# Designing a minibinder against a Clostridiaceae RNA 2',3'-cyclic phosphodiesterase

The target is RNA 2',3'-cyclic phosphodiesterase from a Clostridiaceae bacterium.

Target sequence: MRSFIAIELDSDTKKFLSDIQHKLRLKGIKGNYSRPENFHITLKFLGDIDLSVFNKVCEIIKKVAISNKSFVLKLNRLGIFNRGKKMIIWSGLKKSNNLLKVYEDLQKELEHILPDIERRCFTPHITLLREANYTAETKDFISDLVLDYQFYAAGISLMESTRIDGKLTYIRRAYQSFEQN

Starting binder: MSEFQKKLNELFAEADAILRDAARKAPQPVIENAAINFFAQAGELKKSVKEKATKEEQERFESYLRRIQALFQ

A model of the two together, with the target as the first chain:
């Protein structure tokens, strides 16, 4: 099963980001907008994993989550990644030492069960749309958007990435909340 | 080693990892996510690279930018 570890967003945060997508639509920015139920922060891609690895990852998620308290995340500026004539638009996050600690704790535990797993750059973000047409006018509009919003990171999820009727669908297969403050 | 040098070395290691991902035909979402991480950090370092990096490091930095962008032509 194609799997990844993520932080999911609460309904209010998904609503805020959906409203940002609406502003982009009103500006005439066309593209493949992520469905709000799919918004997330990716921590690690795991690839295809079998049941044995799945069970070990669930234990790791539990161990890492209970050793960390919930924390605040703050949205940052929108970012653009060019794919030739098309672009990906994503929401950045302000630096969070708590999020970095969760990421690093996960990395350490995963190295015990996935010896080939690499240490990679981690720039947390939330993808809003893909295949967007880029113009200089849209760049200025995107650069001027203020994302003054914060939310709690509540826990760690193990997600399955699949397609149902051609639609990209993420299914929560496991979840563990962080400790309460 | 300076904080700048550590970050530059990490960025270069990430660039190599992305190029290996592409060579082994990793799934597109994996490559896209890694490229977003790379370009975001490259953008943060760009001024420091111009001010603090050696000429060889500056050329290597620009070469990686072009090579990784080319994966998405």
């Amino acid at each position: 099963m194609r799997s990844f570890i993520a932080i999911e967003l609460d309904s209010d945060t998904k609503k805020f980001l959906s409203d940002i997508q609406h502003k982009l639509r009103l500006k005439g920015i066309k593209g493949n907008y992520s469905r709000p139920e799919n918004f997330h922060i990716t921590l690690k891609f795991l690839g295809d994993i079998d049941l044995s690895v799945f069970n070990k990852v669930c234990e790791i998620i539990k161990k890492v989550a209970i050793s960390n308290k919930s924390f605040v995340l703050k949205l940052n500026r929108l970012g653009i990644f060019n794919r030739g004539k098309k672009m990906i638009i994503w929401s950045g996050l302000k630096k969070s030492n708590n999020l970095l600690k969760v990421y690093e704790d996960l990395q350490k535990e995963l190295e015990h069960i996935l010896p080939d797993i690499e240490r990679r750059c981690f720039t947390p973000h939330i993808t809003l749309l893909r295949e967007a047409n880029y113009t200089a006018e849209t760049k200025d509009f995107i650069s001027d958007l203020v994302l003054d919003y914060q939310f709690y990171a509540a826990g760690i999820s193990l997600m399955e990435s699949t397609r149902i009727d051609g639609k990209l669908t993420y299914i929560r297969r496991a979840y563990q909340s962080f400790e309460q403050n | 080693m300076s904080e700048f040098q550590k970050k530059l070395n990490e960025l270069f290691a990430e660039a190599d990892a992305i190029l290996r991902d592409a060579a082994r035909k990793a799934p597109q979402p994996v490559i896209e996510n890694a490229a977003i991480n790379f370009f975001a950090q490259a953008g943060e370092l760009k001024k420091s690279v111009k001010e603090k990096a050696t000429k060889e490091e500056q050329e290597r930095f620009e070469s990686y930018l072009r090579r990784i962008q080319a994966l998405f032509q």

All structures and binding effects here are computational predictions, not experimental measurements.

## Helix 1 and the Arg120 loop

The first round, I18V, is probably a neutral change for predicted binding. Binder Ile18 only grazes target Arg120, as does valine. Hydrogen bonds from binder Asn37 and Gln41 to target Thr123 drop out at no apparent cost. The starting design remains the template, the best design so far, on which each round builds.

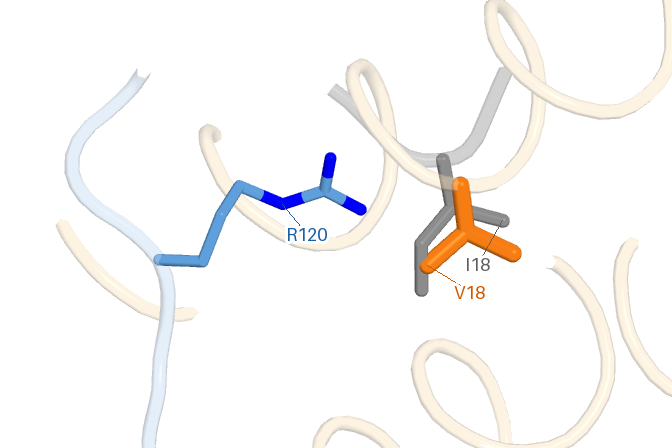
I18V beside target Arg120, with the old side chain gray, the new one orange and the target blue. In every panel, a dashed line is a polar contact in that particular model; the discussion ignores those that don't recur across predictions.

With E14K+N33T, predicted binding suffers badly, and no reliable complex emerges. In the template, binder Glu14 forms a salt bridge with target Arg120 and a hydrogen bond to the Cys121 backbone, while binder Asn33 hydrogen-bonds to target His125. Lysine would plausibly repel the arginine, but either mutation could be responsible.

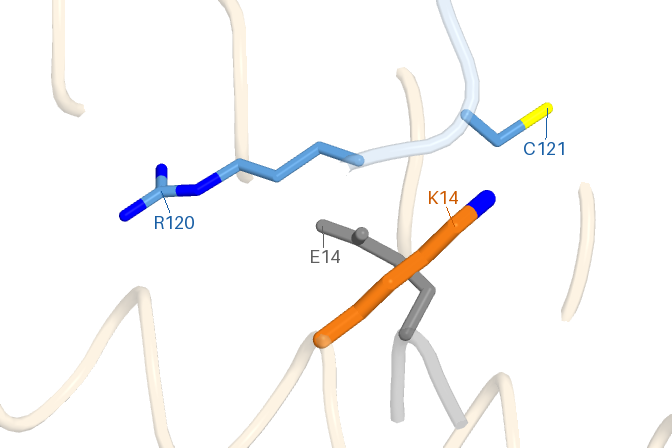
E14K with target Arg120 and Cys121.

With E14R+Q28E in place, the binder is predicted to fall far below the template, again without a trustworthy binding mode. Binder Gln28 had only brushed target Arg83. Both double mutants put a positive charge at position 14, suggesting that Arg120 needs an acidic partner there, though neither isolates the effect.

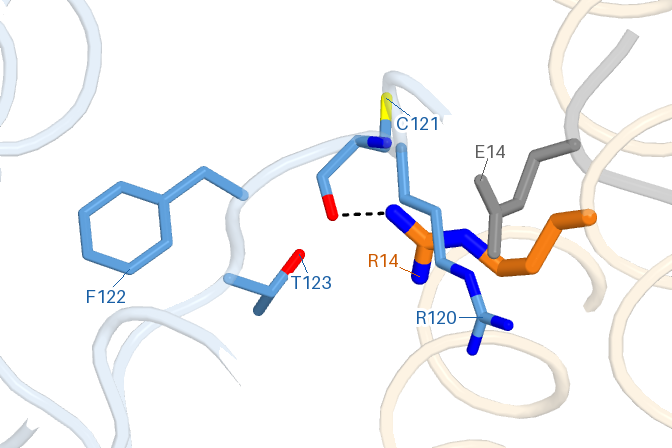
E14R with target Arg120, Cys121, Phe122 and Thr123.

## Helix 2 and the flanking contacts

Q28E+A34Y is probably a better binder, by prediction, and becomes the template. Binder Glu28 turns the glancing contact with target Arg83 into a salt bridge. Where binder Ala34 hardly reached target Arg120, tyrosine packs against both it and Phe45. Either gain could outweigh the hydrogen bond lost between binder Asn37 and the target's Thr123 backbone. Since Q28E is tolerated here, E14R looks the likelier cause of the previous collapse.

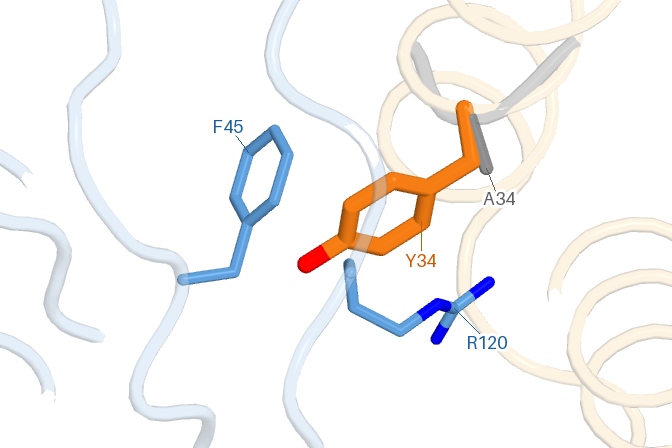
A34Y with target Phe45 and Arg120.

As for A17L, predicted binding is essentially unaffected, so alanine stays. Leucine keeps the contact with target Arg120 and also reaches Glu118. One like-charge pairing, binder Asp21 with target Glu118, gives way to another, binder Arg20 with target Arg120, so the effects may cancel.

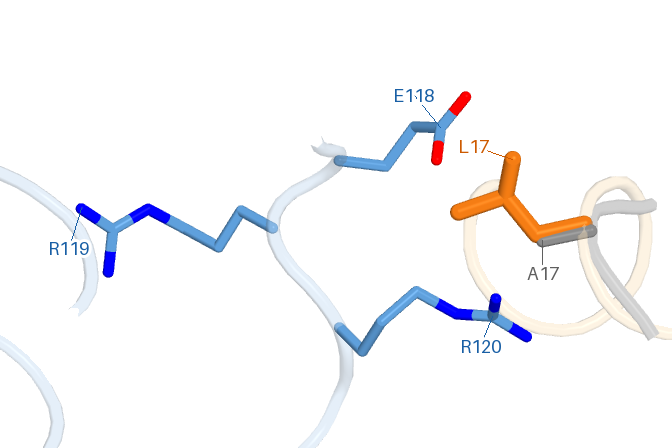
A17L with target Glu118, Arg119 and Arg120.

With Q41I in place, the binder is expected to match the template, which is retained. Isoleucine still rests on target Cys121 but cannot make the glutamine's hydrogen bond to Thr123. As in the first round, that bond seems dispensable.

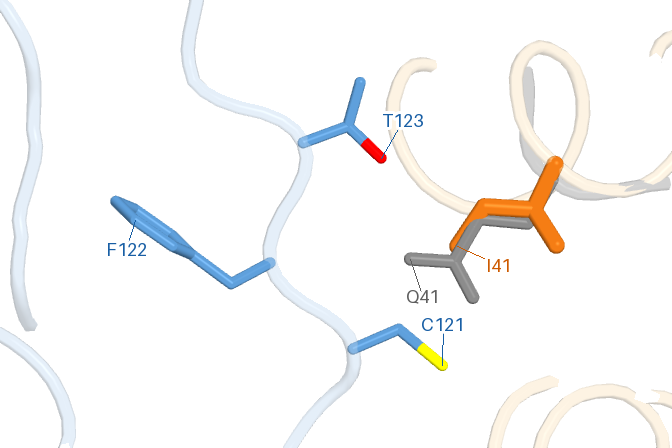
Q41I with target Cys121, Phe122 and Thr123.

The prediction for N33H is a better binder, and it is carried forward. Asparagine packed on target Phe45 and hydrogen-bonded to His125. Histidine gives up that bond but packs against Thr42, Phe45 and His125 together. A flat ring apparently fits this partly aromatic surface better than a small amide does.

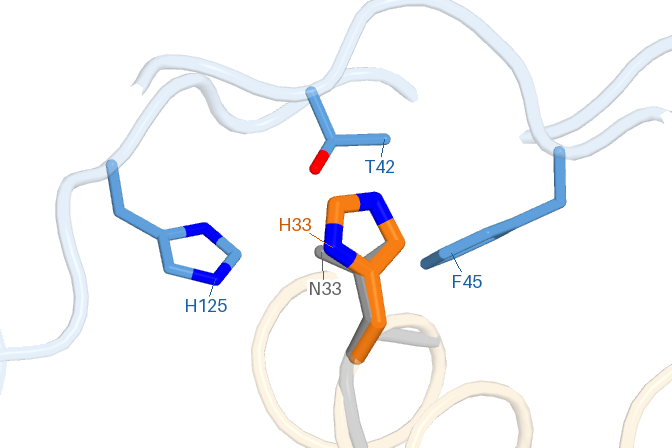
N33H with target Thr42, Phe45 and His125.

## The Phe81 and Arg83 strand

When it comes to A35K, predicted binding suffers, and the mutation is dropped. Lysine touches target Phe81 as alanine did, but binder Ile36 and Phe72 both lose their hold on that ring. The long, charged side chain probably disrupts a hydrophobic cluster that alanine leaves room for.

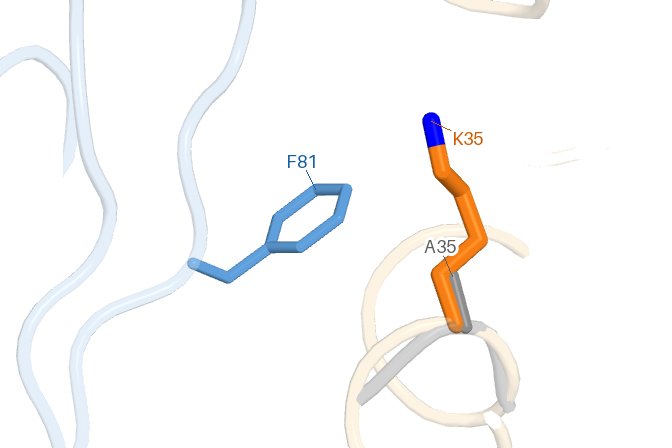
A35K with target Phe81.

With E32F in place, the binder is predicted to underperform the template. Binder Glu32 formed salt bridges with target Arg83 and Arg130. Phenylalanine packs on target Phe81, Lys86 and Ile88 but has no charge to offer the arginines. Binder Glu28 also loses its bridge to Arg83, and binder Gln69 its hydrogen bond to the target's Asn82 backbone. The added packing seems a poor exchange, and glutamate stays.

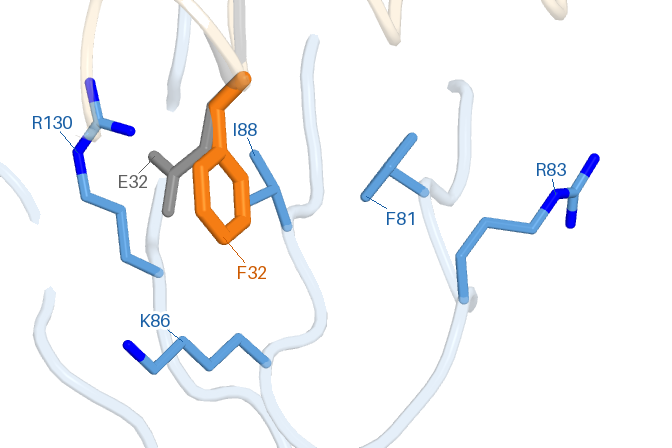
E32F with target Phe81, Arg83, Lys86, Ile88 and Arg130.

E32D probably gives a better binder in the model, and becomes the template. Aspartate preserves the salt bridges to target Arg83 and Arg130 and the packing on Ile88, and adds contact with Phe81. Binder Phe72 also gains a backbone-to-backbone hydrogen bond with target Gly84. The shorter acid may let the surfaces settle closer while still pairing the charges.

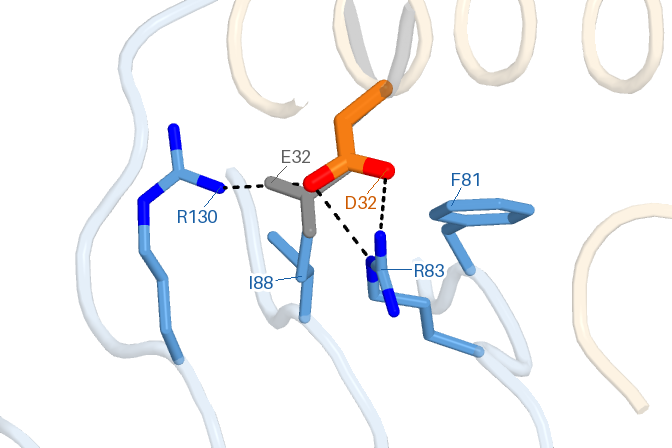
E32D with target Phe81, Arg83, Ile88 and Arg130.

## Around Arg120, Arg83 and Cys121

In the case of A17T, predicted binding is about the same, and the template stands. Threonine packs on target Arg120 just as alanine does, and its hydroxyl finds no new partner on the target.

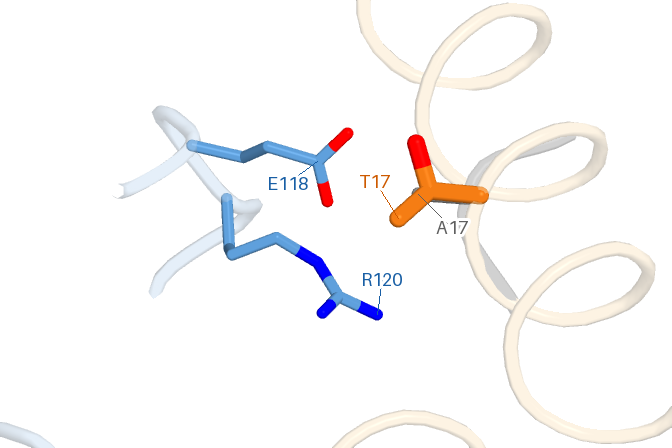
A17T with target Glu118 and Arg120.

With A17L+D32E in place, the binder is expected to trail the template, so neither is kept. Binder Leu17 again reaches target Glu118, while Glu32 keeps its salt bridges but loses target Phe81. A17L was neutral on an earlier template and D32E undoes a gain, so the longer acid is the likely cause.

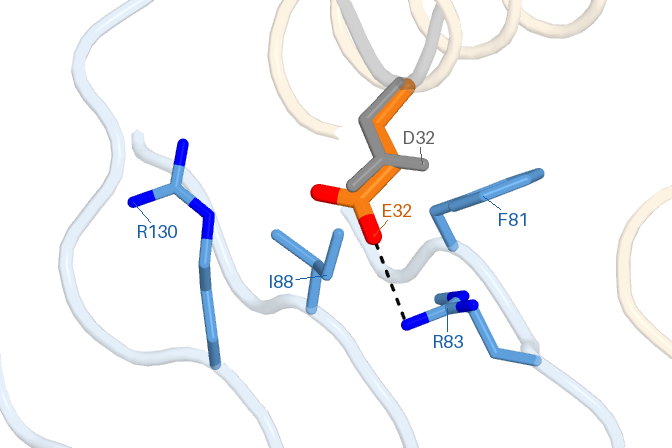
D32E with target Phe81, Arg83, Ile88 and Arg130.

E10D is probably neutral for predicted binding, and is not adopted. Either acid at binder position 10 only skims target Cys121, so shortening it changes little.

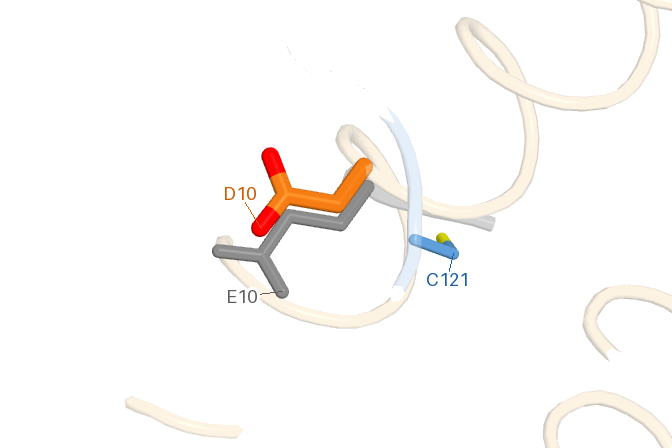
E10D with target Cys121.

## The aromatic surface under helix 2

For V30A+I36M, predicted binding suffers severely, and the pair is discarded. Binder Ala30 still touches target Phe45, with less bulk than valine. Binder Met36 keeps the isoleucine's contacts with target Phe81, Trp90 and His125 and adds Ile88, but binder Ala40 comes off Trp90. Methionine may be displacing its neighbour, although the contacts hardly explain so large a drop, and the two mutations cannot be separated.

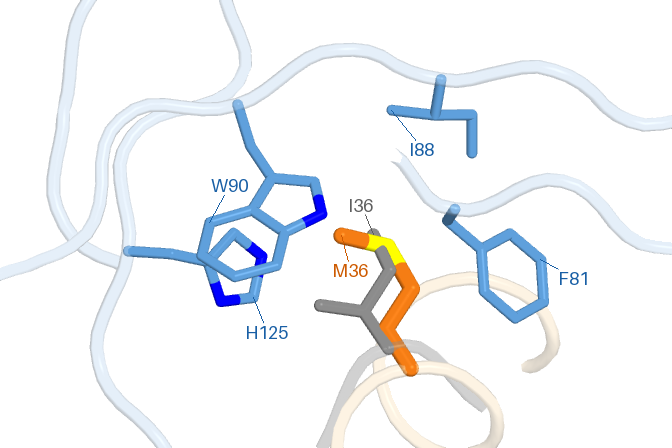
I36M with target Phe81, Ile88, Trp90 and His125.

With H33S+Y34A in place, the binder is predicted to fall far short of the template. Binder Ser33 retains target Phe45 but loses Thr42 and His125, while Ala34 loses Phe45 and scarcely reaches Arg120. Removing both rings probably leaves this surface poorly covered, though each one's share is unknown. Both rings stay.

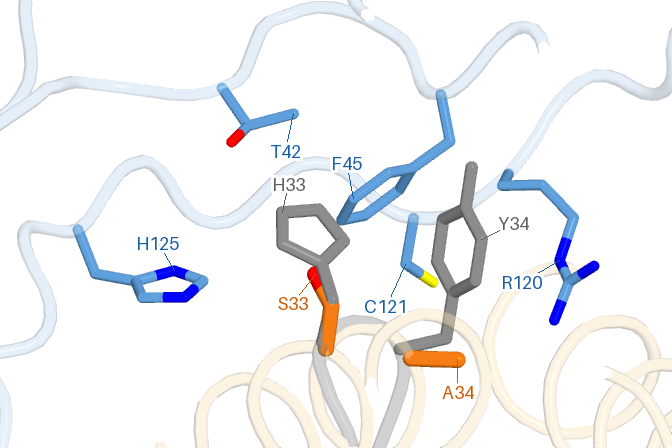
H33S+Y34A with target Thr42, Phe45, Arg120, Cys121 and His125.

V30F comes out as a probably neutral change in the model, and valine is retained. The larger side chain packs on target Phe45, as valine does, without gaining another partner.

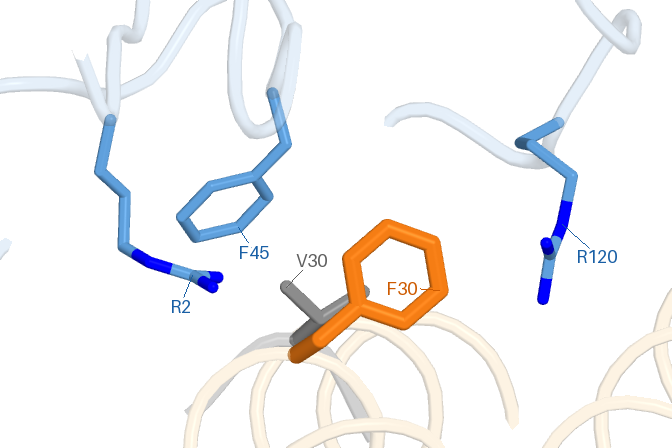
V30F with target Arg2, Phe45 and Arg120.

Turning to Y34L+I36V, predicted binding suffers, and the template is unchanged. Binder Leu34 holds target Arg120 but loses Phe45, while Val36 keeps the isoleucine's partners. Binder Ala17 also slips off target Arg120, and binder Asp32 off target Phe81. Both side chains are smaller and may loosen the fit, so neither can be blamed alone.

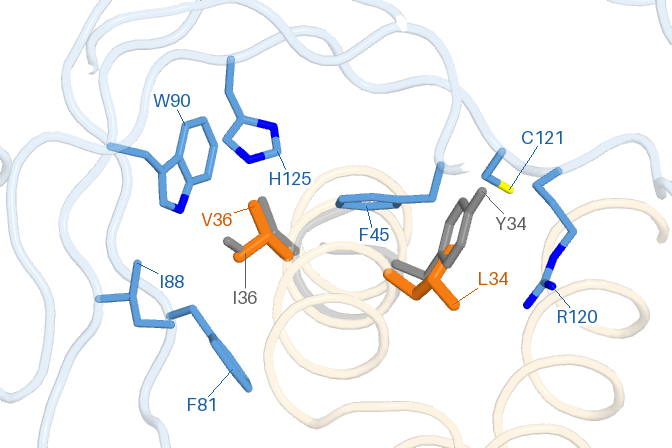
Y34L+I36V with target Phe45, Phe81, Ile88, Trp90, Arg120, Cys121 and His125.

## What the target wants from a binder

The best design overall carries Q28E+E32D+N33H+A34Y. It is predicted to bind far better than the starting design, with a confidently modelled interface.

Final binder: MSEFQKKLNELFAEADAILRDAARKAPEPVIDHYAINFFAQAGELKKSVKEKATKEEQERFESYLRRIQALFQ

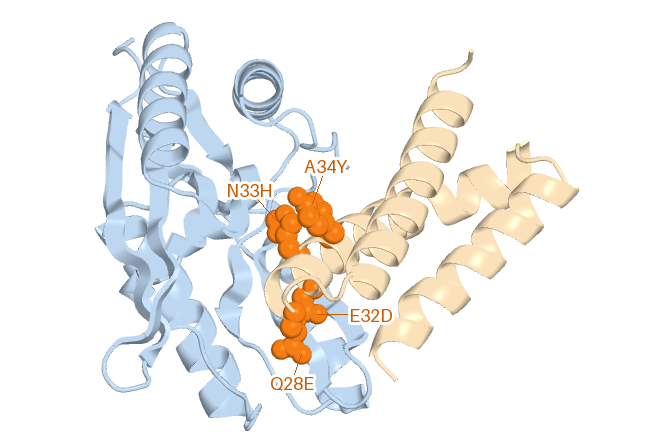
The final complex, with the target pale blue, the binder pale orange and side chains that differ from the start as orange spheres.

The predictions favor a binder that covers the target's aromatic surface with helix 2 and meets the surrounding arginines with acids. Binder Glu14 and Asp21 pair with target Arg120, Glu28 with Arg83, and Asp32 with Arg83 and Arg130. At position 32, aspartate is preferred to glutamate, and glutamate to phenylalanine.

In the centre, they favor rings at binder positions 33 and 34: histidine against target Thr42, Phe45 and His125, and tyrosine across Phe45 and Arg120. Small Ala35 suits the cluster around target Phe81, and Ile36 is best left against Phe81, Trp90 and His125. The evidence for binder positions 14, 28, 34 and 36 comes only from paired mutations.

Binder positions 10, 17, 18, 30 and 41 tolerate the single mutations tried, with no predicted gain. The predictions argue against a positive charge at 14, an uncharged ring at 32, lysine at 35, and shrinking the side chains at 33 and 34 together.